# Antibody Fv replacements against Dtur_1444

The target was the putative regulatory protein Dtur_1444 from Dictyoglomus turgidum. All structures were modeled, and their implications for binding were estimated without experimental testing.

Target sequence: MKLINIGFGNMVVSSRIVAIISPDSAPIKRFLSDAKTRNELIDATYGRKTRAVLVLDSGHIVLSALHPETIAARIEGGDKEEESS

Starting Fv: VH: EVQLQESGPSLVKPSQTLSLTCSVTGDSVTSRTWSWIRKFPGNKLEYMGYIRRSGIIYYHPSLKSRISITRDTSKNQYYLQLNSVTTEDTATYYCARGTGYYWGQGTSVTVSS VL: DIVLTQSPATLSVTPGDSVSLSCRASQSDVEDLHWYQQKSHESPRLLIKYITQSASGIPSRFSGSGSGTDFTLSINSVETEDFGMYFCQQQYGKLITFGGGTKLEIK

Predicted starting complex, target first:
């Protein structure tokens, strides 16, 4: 199990992320509104601009202020290297 | 155990195209992001660009008009092409996984007439 | 562009000294910051990732700290094997840049 930081000390299990999406379209905004209505939207931006939308295999949506490319790099950086204590 | 090995010419004339190959073993060229980084005389490092596992490519803006990064999945290699080189492109060129999680040995390239 | 300014450019020390190497970003928007070590005739290696996390196999005398625009690599009790170049690297989305480096050399 590999945790990645998605901003402000919030962690997500990397293997549970199905997609990392940019929030820049009207269909995505509707998708987020629907998830919020179901209490499945987790806002981890701390009031900063949303830059990435993480879709989890549970159906939950997590918003991050980090760029999608940064999150993808963090996922790759953890796949074959154990964290040192 | 991932290994990266750069290969190509050590000397290129100005205005020509520099072409380098990175051979990857112990990992797949389609399973990670793979990058090119160079170190100039004087120990300055420049991140040149990458190719993602999906095939999406990024180039540093200062190189965008001259650089090409490609891959060949059957050979498990990826490539750097830098057009219209000048003496200012003289550097040690490295292939790397990700932003620099593993580095190749580097290959020294001199641009000179 | 985010510029990383490393200081000092050269740091001359005696083995056993403790030192701090500075990396200063031109903007506070740095998302990730990493440190690399490069010894003579070797390729760079990842030393510290994500500001504070040691890469695999890195001695505990190396530690990283910082936030915002100011980042520090600390070496507690420098050993003779530690001499070489040290580079910081930042990521902000697609933008990845390196600092100018600090040369750690024997006094």
């Amino acid at each position: 199990m590999k945790l990645i930081n998605i901003g402000f000390g919030n962690m997500v299990v990397s293997s549970r992320i199905v997609a990392i999406i940019s929030p820049d379209s009207a269909p995505i905004k509707r998708f987020l509104s629907d998830a919020k209505t179901r209490n499945e939207l987790i806002d981890a931006t701390y009031g900063r601009k949303t830059r990435a939308v993480l879709v989890l295999d549970s159906g939950h949506i997590v918003l991050s202020a980090l760029h999608p490319e940064t999150i993808a790099a963090r996922i790759e950086g953890g796949d074959k290297e154990e964290e040192s204590s | 155990e991932v290994q990266l090995q750069e290969s190509g010419p050590s000397l290129v004339k100005p205005s020509q195209t520099l072409s380098l190959t990175c051979s990857v073993t112990g990992d797949s060229v389609t399973s990670r992001t793979w990058s090119w980084i160079r170190k100039f005389p004087g120990n300055k490092l420049e991140y040149m660009g990458y190719i993602r596992r999906s095939g999406i490519i990024y180039y540093h803006p200062s190189l965008k008009s001259r650089i090409s990064i490609t891959r060949d999945t059957s050979k498990n290699q990826y490539y750097l092409q830098l057009n219209s080189v000048t003496t200012e492109d003289t550097a040690t060129y490295y292939c790397a996984r990700g932003t620099g999680y593993y580095w190749g040995q580097g290959t020294s390239v001199t641009v000179s007439s | 562009d985010i510029v990383l300014t490393q200081s000092p450019a050269t740091l001359s020390v005696t083995p056993g000294d403790s030192v701090s190497l500075s990396c200063r970003a031109s903007q506070s928007d740095v998302e990730d910051l990493h440190w690399y070590q490069q010894k003579s005739h070797e390729s760079p290696r990842l030393l510290i990732k994500y500001i504070t996390q040691s890469a695999s196999g890195i001695p505990s005398r190396f530690s990283g700290s910082g936030s915002g625009t100011d980042f520090t690599l600390s070496i507690n009790s420098v050993e003779t094997e530690d001499f070489g170049m040290y580079f910081c690297q930042q990521q902000y989305g697609k933008l990845i840049t390196f600092g100018g480096g600090t040369k750690l050399e024997i006094k």

Numbering ran sequentially along each chain. HC and LC mark the binder's heavy and light chains, and residues without either label belong to the target.

The starting Fv sat along a target helix and the loop preceding it. LC E31 reached L66, H67, T70 and R74, while LC D32 and LC Y50 also met R74. In CDR-L3, LC Y92 contacted R51 and H67, LC G93 bonded to T70, and LC K94 lay against E69. Farther along, HC T33 bonded to E76, HC Y101 covered G77, and HC R32 rested against the like-charged K80.

## Round 1: LC D32L

LC D32, in CDR-L1, lay against R74 and formed a salt bridge with it. Leucine was predicted to diminish binding sharply. No reliable pose emerged, but losing the charge that paired with arginine was a plausible cause.

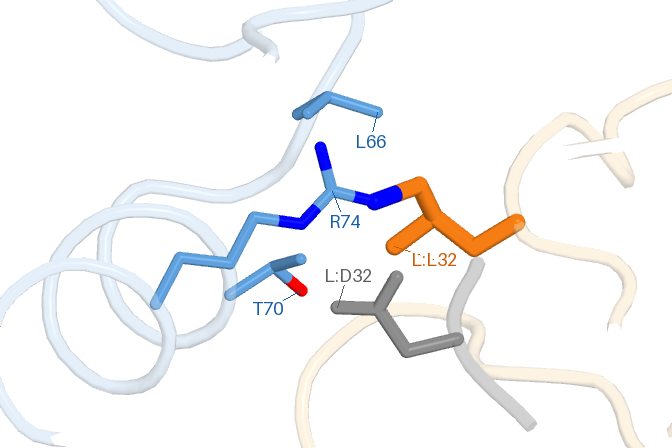
LC D32L near L66, T70 and R74, with the old side chain gray, the new one orange and target residues blue. Dashes in these pictures mark polar contacts in a single prediction; the text counts only contacts that most of the models share.

## Round 2: LC E31T

LC E31, also in CDR-L1, packed against L66, H67 and T70. It hydrogen-bonded to H67's backbone and side chain, to T70 and, through its own backbone, to R74. Threonine was computed to be highly unfavorable, with the placement uncertain. It was probably too short to sustain that network.

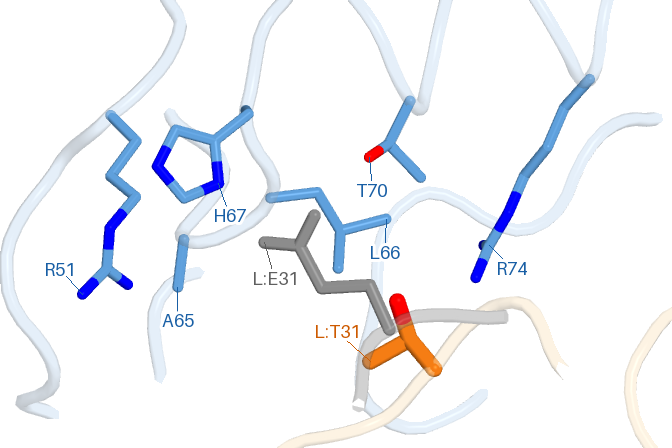
LC E31T overlaid on the earlier pose, near L66, H67, T70 and R74.

## Round 3: LC E31W

Tryptophan replaced the same glutamate beside H67 and T70. Predicted binding diminished steeply, and the model gave no dependable pose. An indole ring offers bulk but presumably could not replace a carboxylate as a hydrogen-bond acceptor.

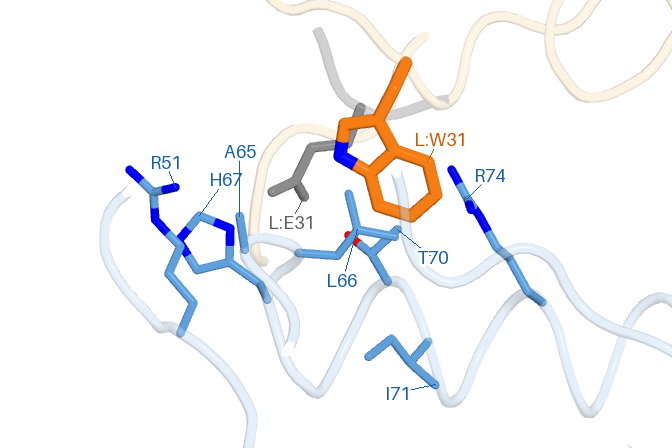
LC E31W overlaid on the earlier pose, near L66, H67, T70 and I71.

## Round 4: HC Y50R

HC Y50, in CDR-H2, only grazed E69. Arginine was computed to be strongly unfavorable despite the nearby acid. The variant could not be placed reliably, and the faint original contact did not explain the loss.

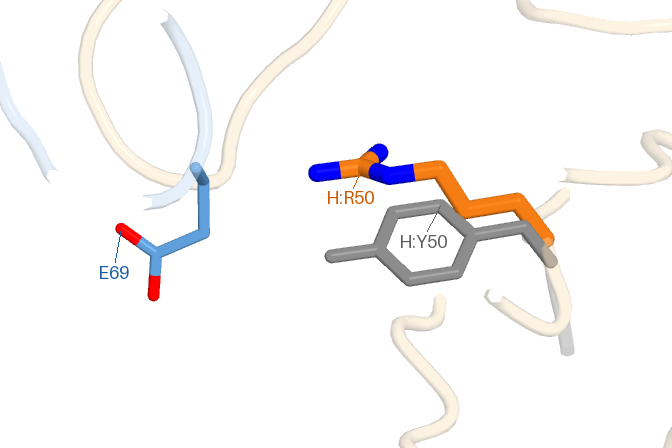
HC Y50R overlaid on the earlier pose, beside E69.

## Round 5: LC D32Y

Tyrosine took the place of the aspartate paired with R74. This was predicted to diminish binding, though less severely than leucine. The pose was uncertain, and the ring probably could not make up for the missing salt bridge.

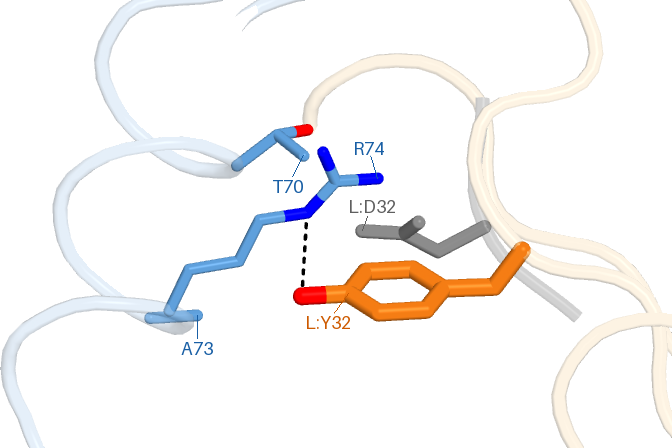
LC D32Y near T70, A73 and R74.

## Round 6: HC Y101S

HC Y101, in CDR-H3, rested on G77. The serine replacement was computed to be very unfavorable and yielded no trustworthy pose. Glycine leaves the helix backbone exposed, and serine was likely too small to cover it.

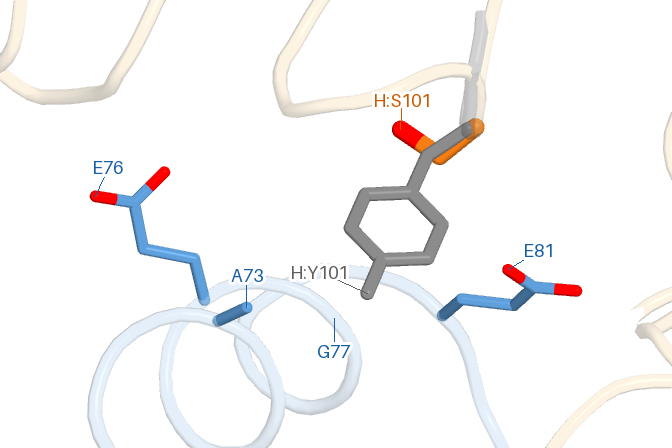
HC Y101S overlaid on the earlier pose, near A73, E76, G77 and E81.

## Round 7: HC Y101H

The tyrosine over G77 was next exchanged for histidine. Predicted binding was essentially unchanged, so the starting design remained the running best. Histidine preserved the G77 contact, suggesting that a flat ring mattered more than tyrosine's hydroxyl.

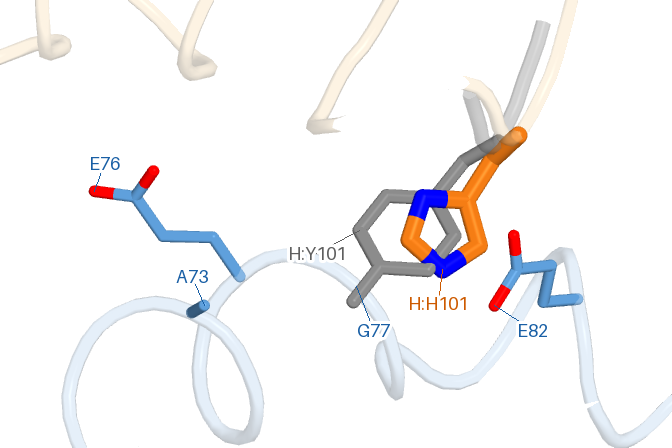
HC Y101H near A73, E76, G77 and E82.

## Round 8: LC Q53E

LC Q53, in CDR-L2, made marginal contact with E83. Glutamate was predicted to boost binding and entered the running best. It had no persistent target partner, so the contacts left the gain unexplained.

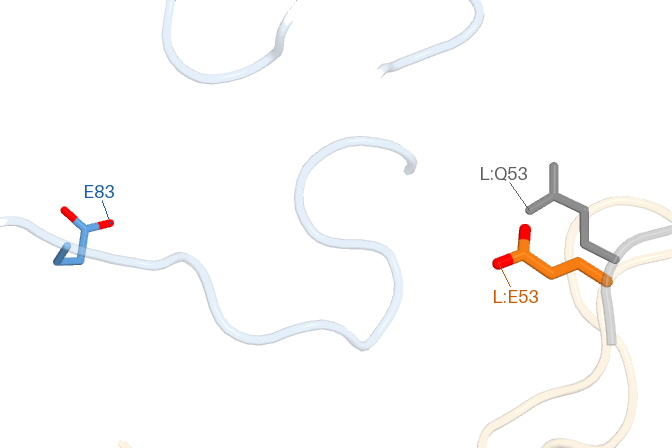
LC Q53E beside E83.

## Round 9: LC D32E

This replacement lengthened R74's salt-bridge partner by one methylene while keeping its charge. It was computed to be far less favorable than the running best, with no reliable pose. Charge alone seemed insufficient, and aspartate's shorter reach probably mattered too.

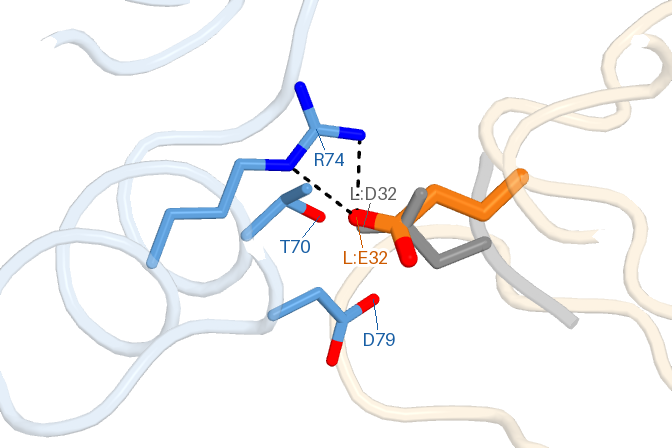
LC D32E near T70, R74 and D79.

## Round 10: HC T33Y + LC G93Q

HC T33, in CDR-H1, hydrogen-bonded to E76 through both backbone and side chain, while the LC G93 backbone bonded to T70. Together, the replacements were predicted to diminish binding greatly, and the pose was unresolved. Larger side chains may have crowded these bonds, but neither replacement was tested alone.

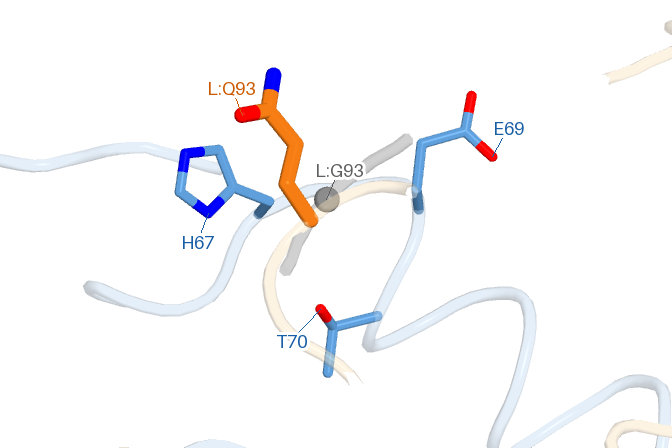
LC G93Q near H67, E69 and T70.

## Round 11: LC E31S

Serine replaced the glutamate that bonded to H67 and T70. The computed effect was strongly unfavorable, with no dependable placement. As with threonine, a short neutral hydroxyl appeared unable to stand in for the longer acid.

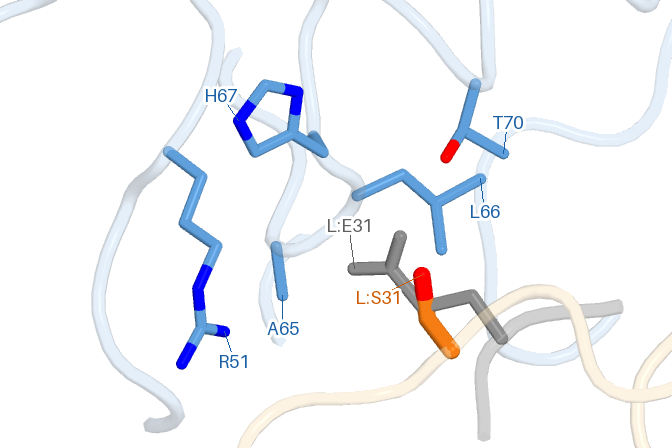
LC E31S near R51, L66, H67 and T70.

## Round 12: HC Y102P + LC E31Y

HC Y102, in CDR-H3, had no stable target contact, whereas LC E31 engaged L66, H67, T70 and R74. The pair was predicted to diminish binding severely and gave no credible pose. Losing the glutamate could have sufficed, although proline might also have distorted the heavy-chain loop.

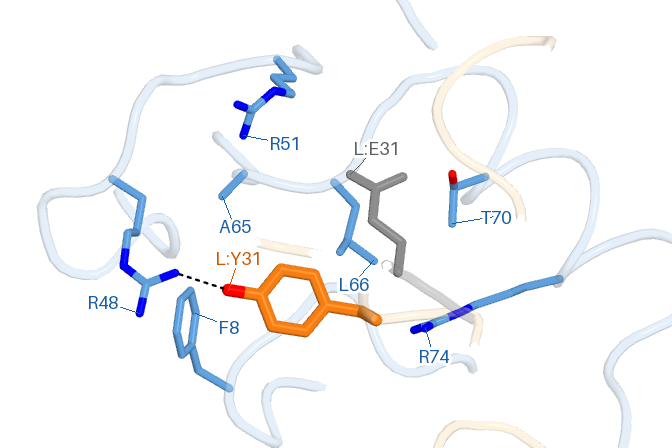
LC E31Y near R51, L66, T70 and R74.

## Round 13: HC R52W + LC Q91R

HC R52, in CDR-H2, brushed E69 and A72, and LC Q91, in CDR-L3, brushed E69, T70 and A73. The combination was computed to be favorable, and both replacements joined LC Q53E in the running best.

In a shifted pose, HC W52 packed against E69, A72 and A73, and LC R91 against T70 and A73. HC R32 gained contact with E76 and a salt bridge to D79, while HC Y102 bonded to the E81 backbone. Fuller coverage of the small alanines plausibly helped, though neither replacement could be credited separately.

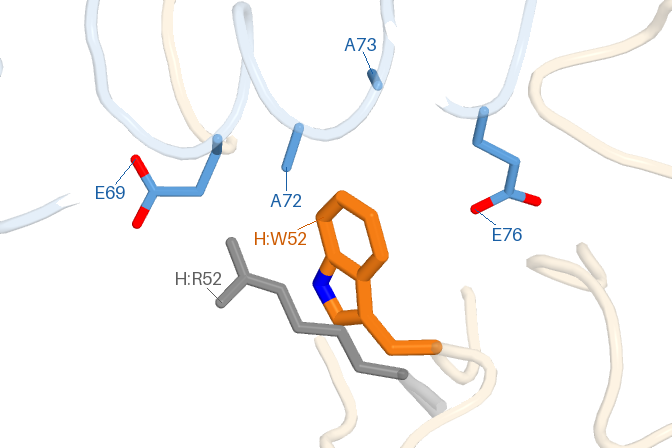
HC R52W near E69, A72, A73 and E76.

## Round 14: LC E31H + LC D32S

LC E31 still held its network around H67 and T70, and LC D32 still paired with R74. Replacing both was predicted to diminish binding heavily. New contacts could not be assigned, but the loss agreed with the single replacements at either acid.

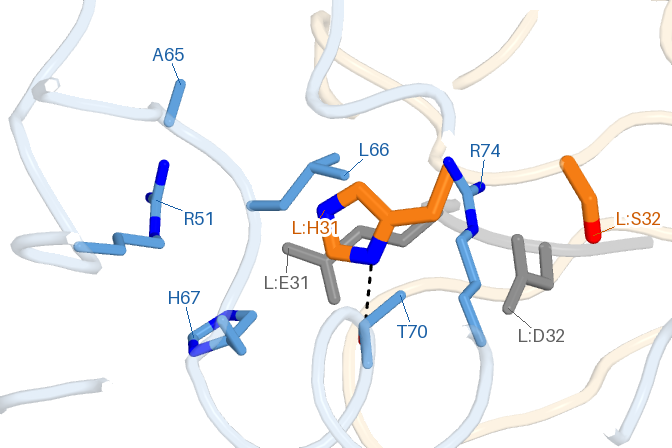
LC E31H + LC D32S near L66, H67, T70 and R74.

## Round 15: LC Y50W

LC Y50, in CDR-L2, leaned on R74. Tryptophan was computed to be about neutral and was not kept. It touched R74, G77 and G78, while HC E1 reached S85 and HC R97 engaged E82. The HC R32 contact with E76 and the HC Y102 bond to E81 disappeared, perhaps offsetting those additions.

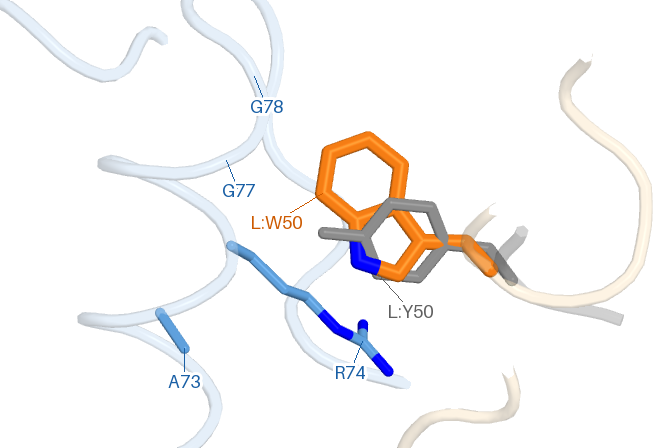
LC Y50W near A73, R74, G77 and G78.

## Round 16: HC T99F

HC T99, in CDR-H3, lacked a consistent target partner. Phenylalanine was predicted to boost binding and was carried into the running best. Its ring settled on A73, although HC R32 lost its E76 packing and D79 salt bridge, and HC Y102 its E81 bond. Burying the nonpolar alanine may have outweighed those losses.

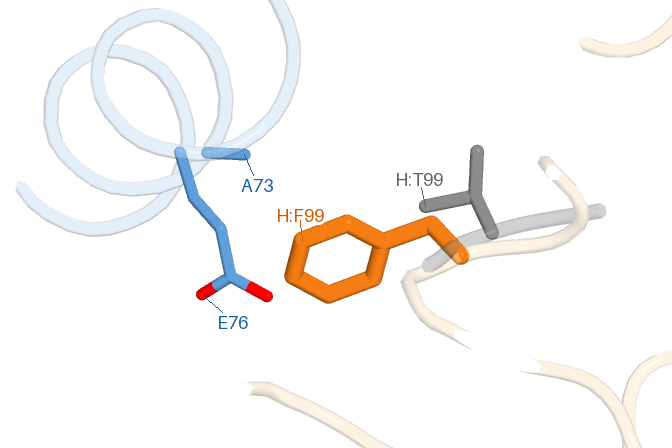
HC T99F near A73 and E76.

## Round 17: HC S31D

HC S31, in CDR-H1, made no lasting contact with the target. Aspartate left predicted binding about level and was not retained. It likewise found no partner, and a new salt bridge between LC D29 and R48 brought no evident net benefit.

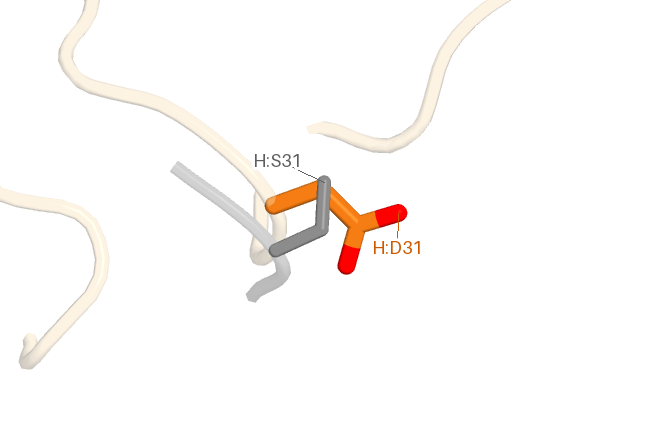
HC S31D, with no target residue close enough to draw.

## The resulting design and what the predictions favored

The overall best carried HC R52W + HC T99F + LC Q53E + LC Q91R. It was computed to be far more favorable than the start, with a confidently modeled interface.

Final Fv: VH: EVQLQESGPSLVKPSQTLSLTCSVTGDSVTSRTWSWIRKFPGNKLEYMGYIWRSGIIYYHPSLKSRISITRDTSKNQYYLQLNSVTTEDTATYYCARGFGYYWGQGTSVTVSS VL: DIVLTQSPATLSVTPGDSVSLSCRASQSDVEDLHWYQQKSHESPRLLIKYITESASGIPSRFSGSGSGTDFTLSINSVETEDFGMYFCQQRYGKLITFGGGTKLEIK

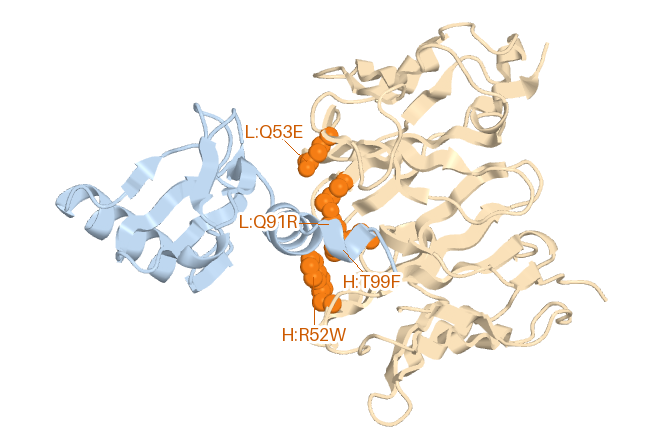
The final complex, with the target pale blue, the binder pale orange and side chains differing from the start as orange spheres.

The predictions favored a precise acidic anchor in CDR-L1: glutamate at LC 31 for the hydrogen bonds around H67 and T70, and aspartate at LC 32 for R74. Along the helix, they favored large side chains over small target residues. HC F99 covered A73, the jointly introduced HC W52 and LC R91 packed around it, and either tyrosine or histidine at HC 101 covered G77. Glutamate at LC 53 was also preferred, for no clear structural reason.

In the final model, the target's acidic tail formed salt bridges from E82 to HC R32 and from E83 to LC K49, though neither binder position was varied.

The predictions argued against replacing either CDR-L1 acid, even with glutamate at LC 32. They also disfavored shrinking HC Y101 to serine, placing arginine at HC 50, and enlarging HC T33 and LC G93 together.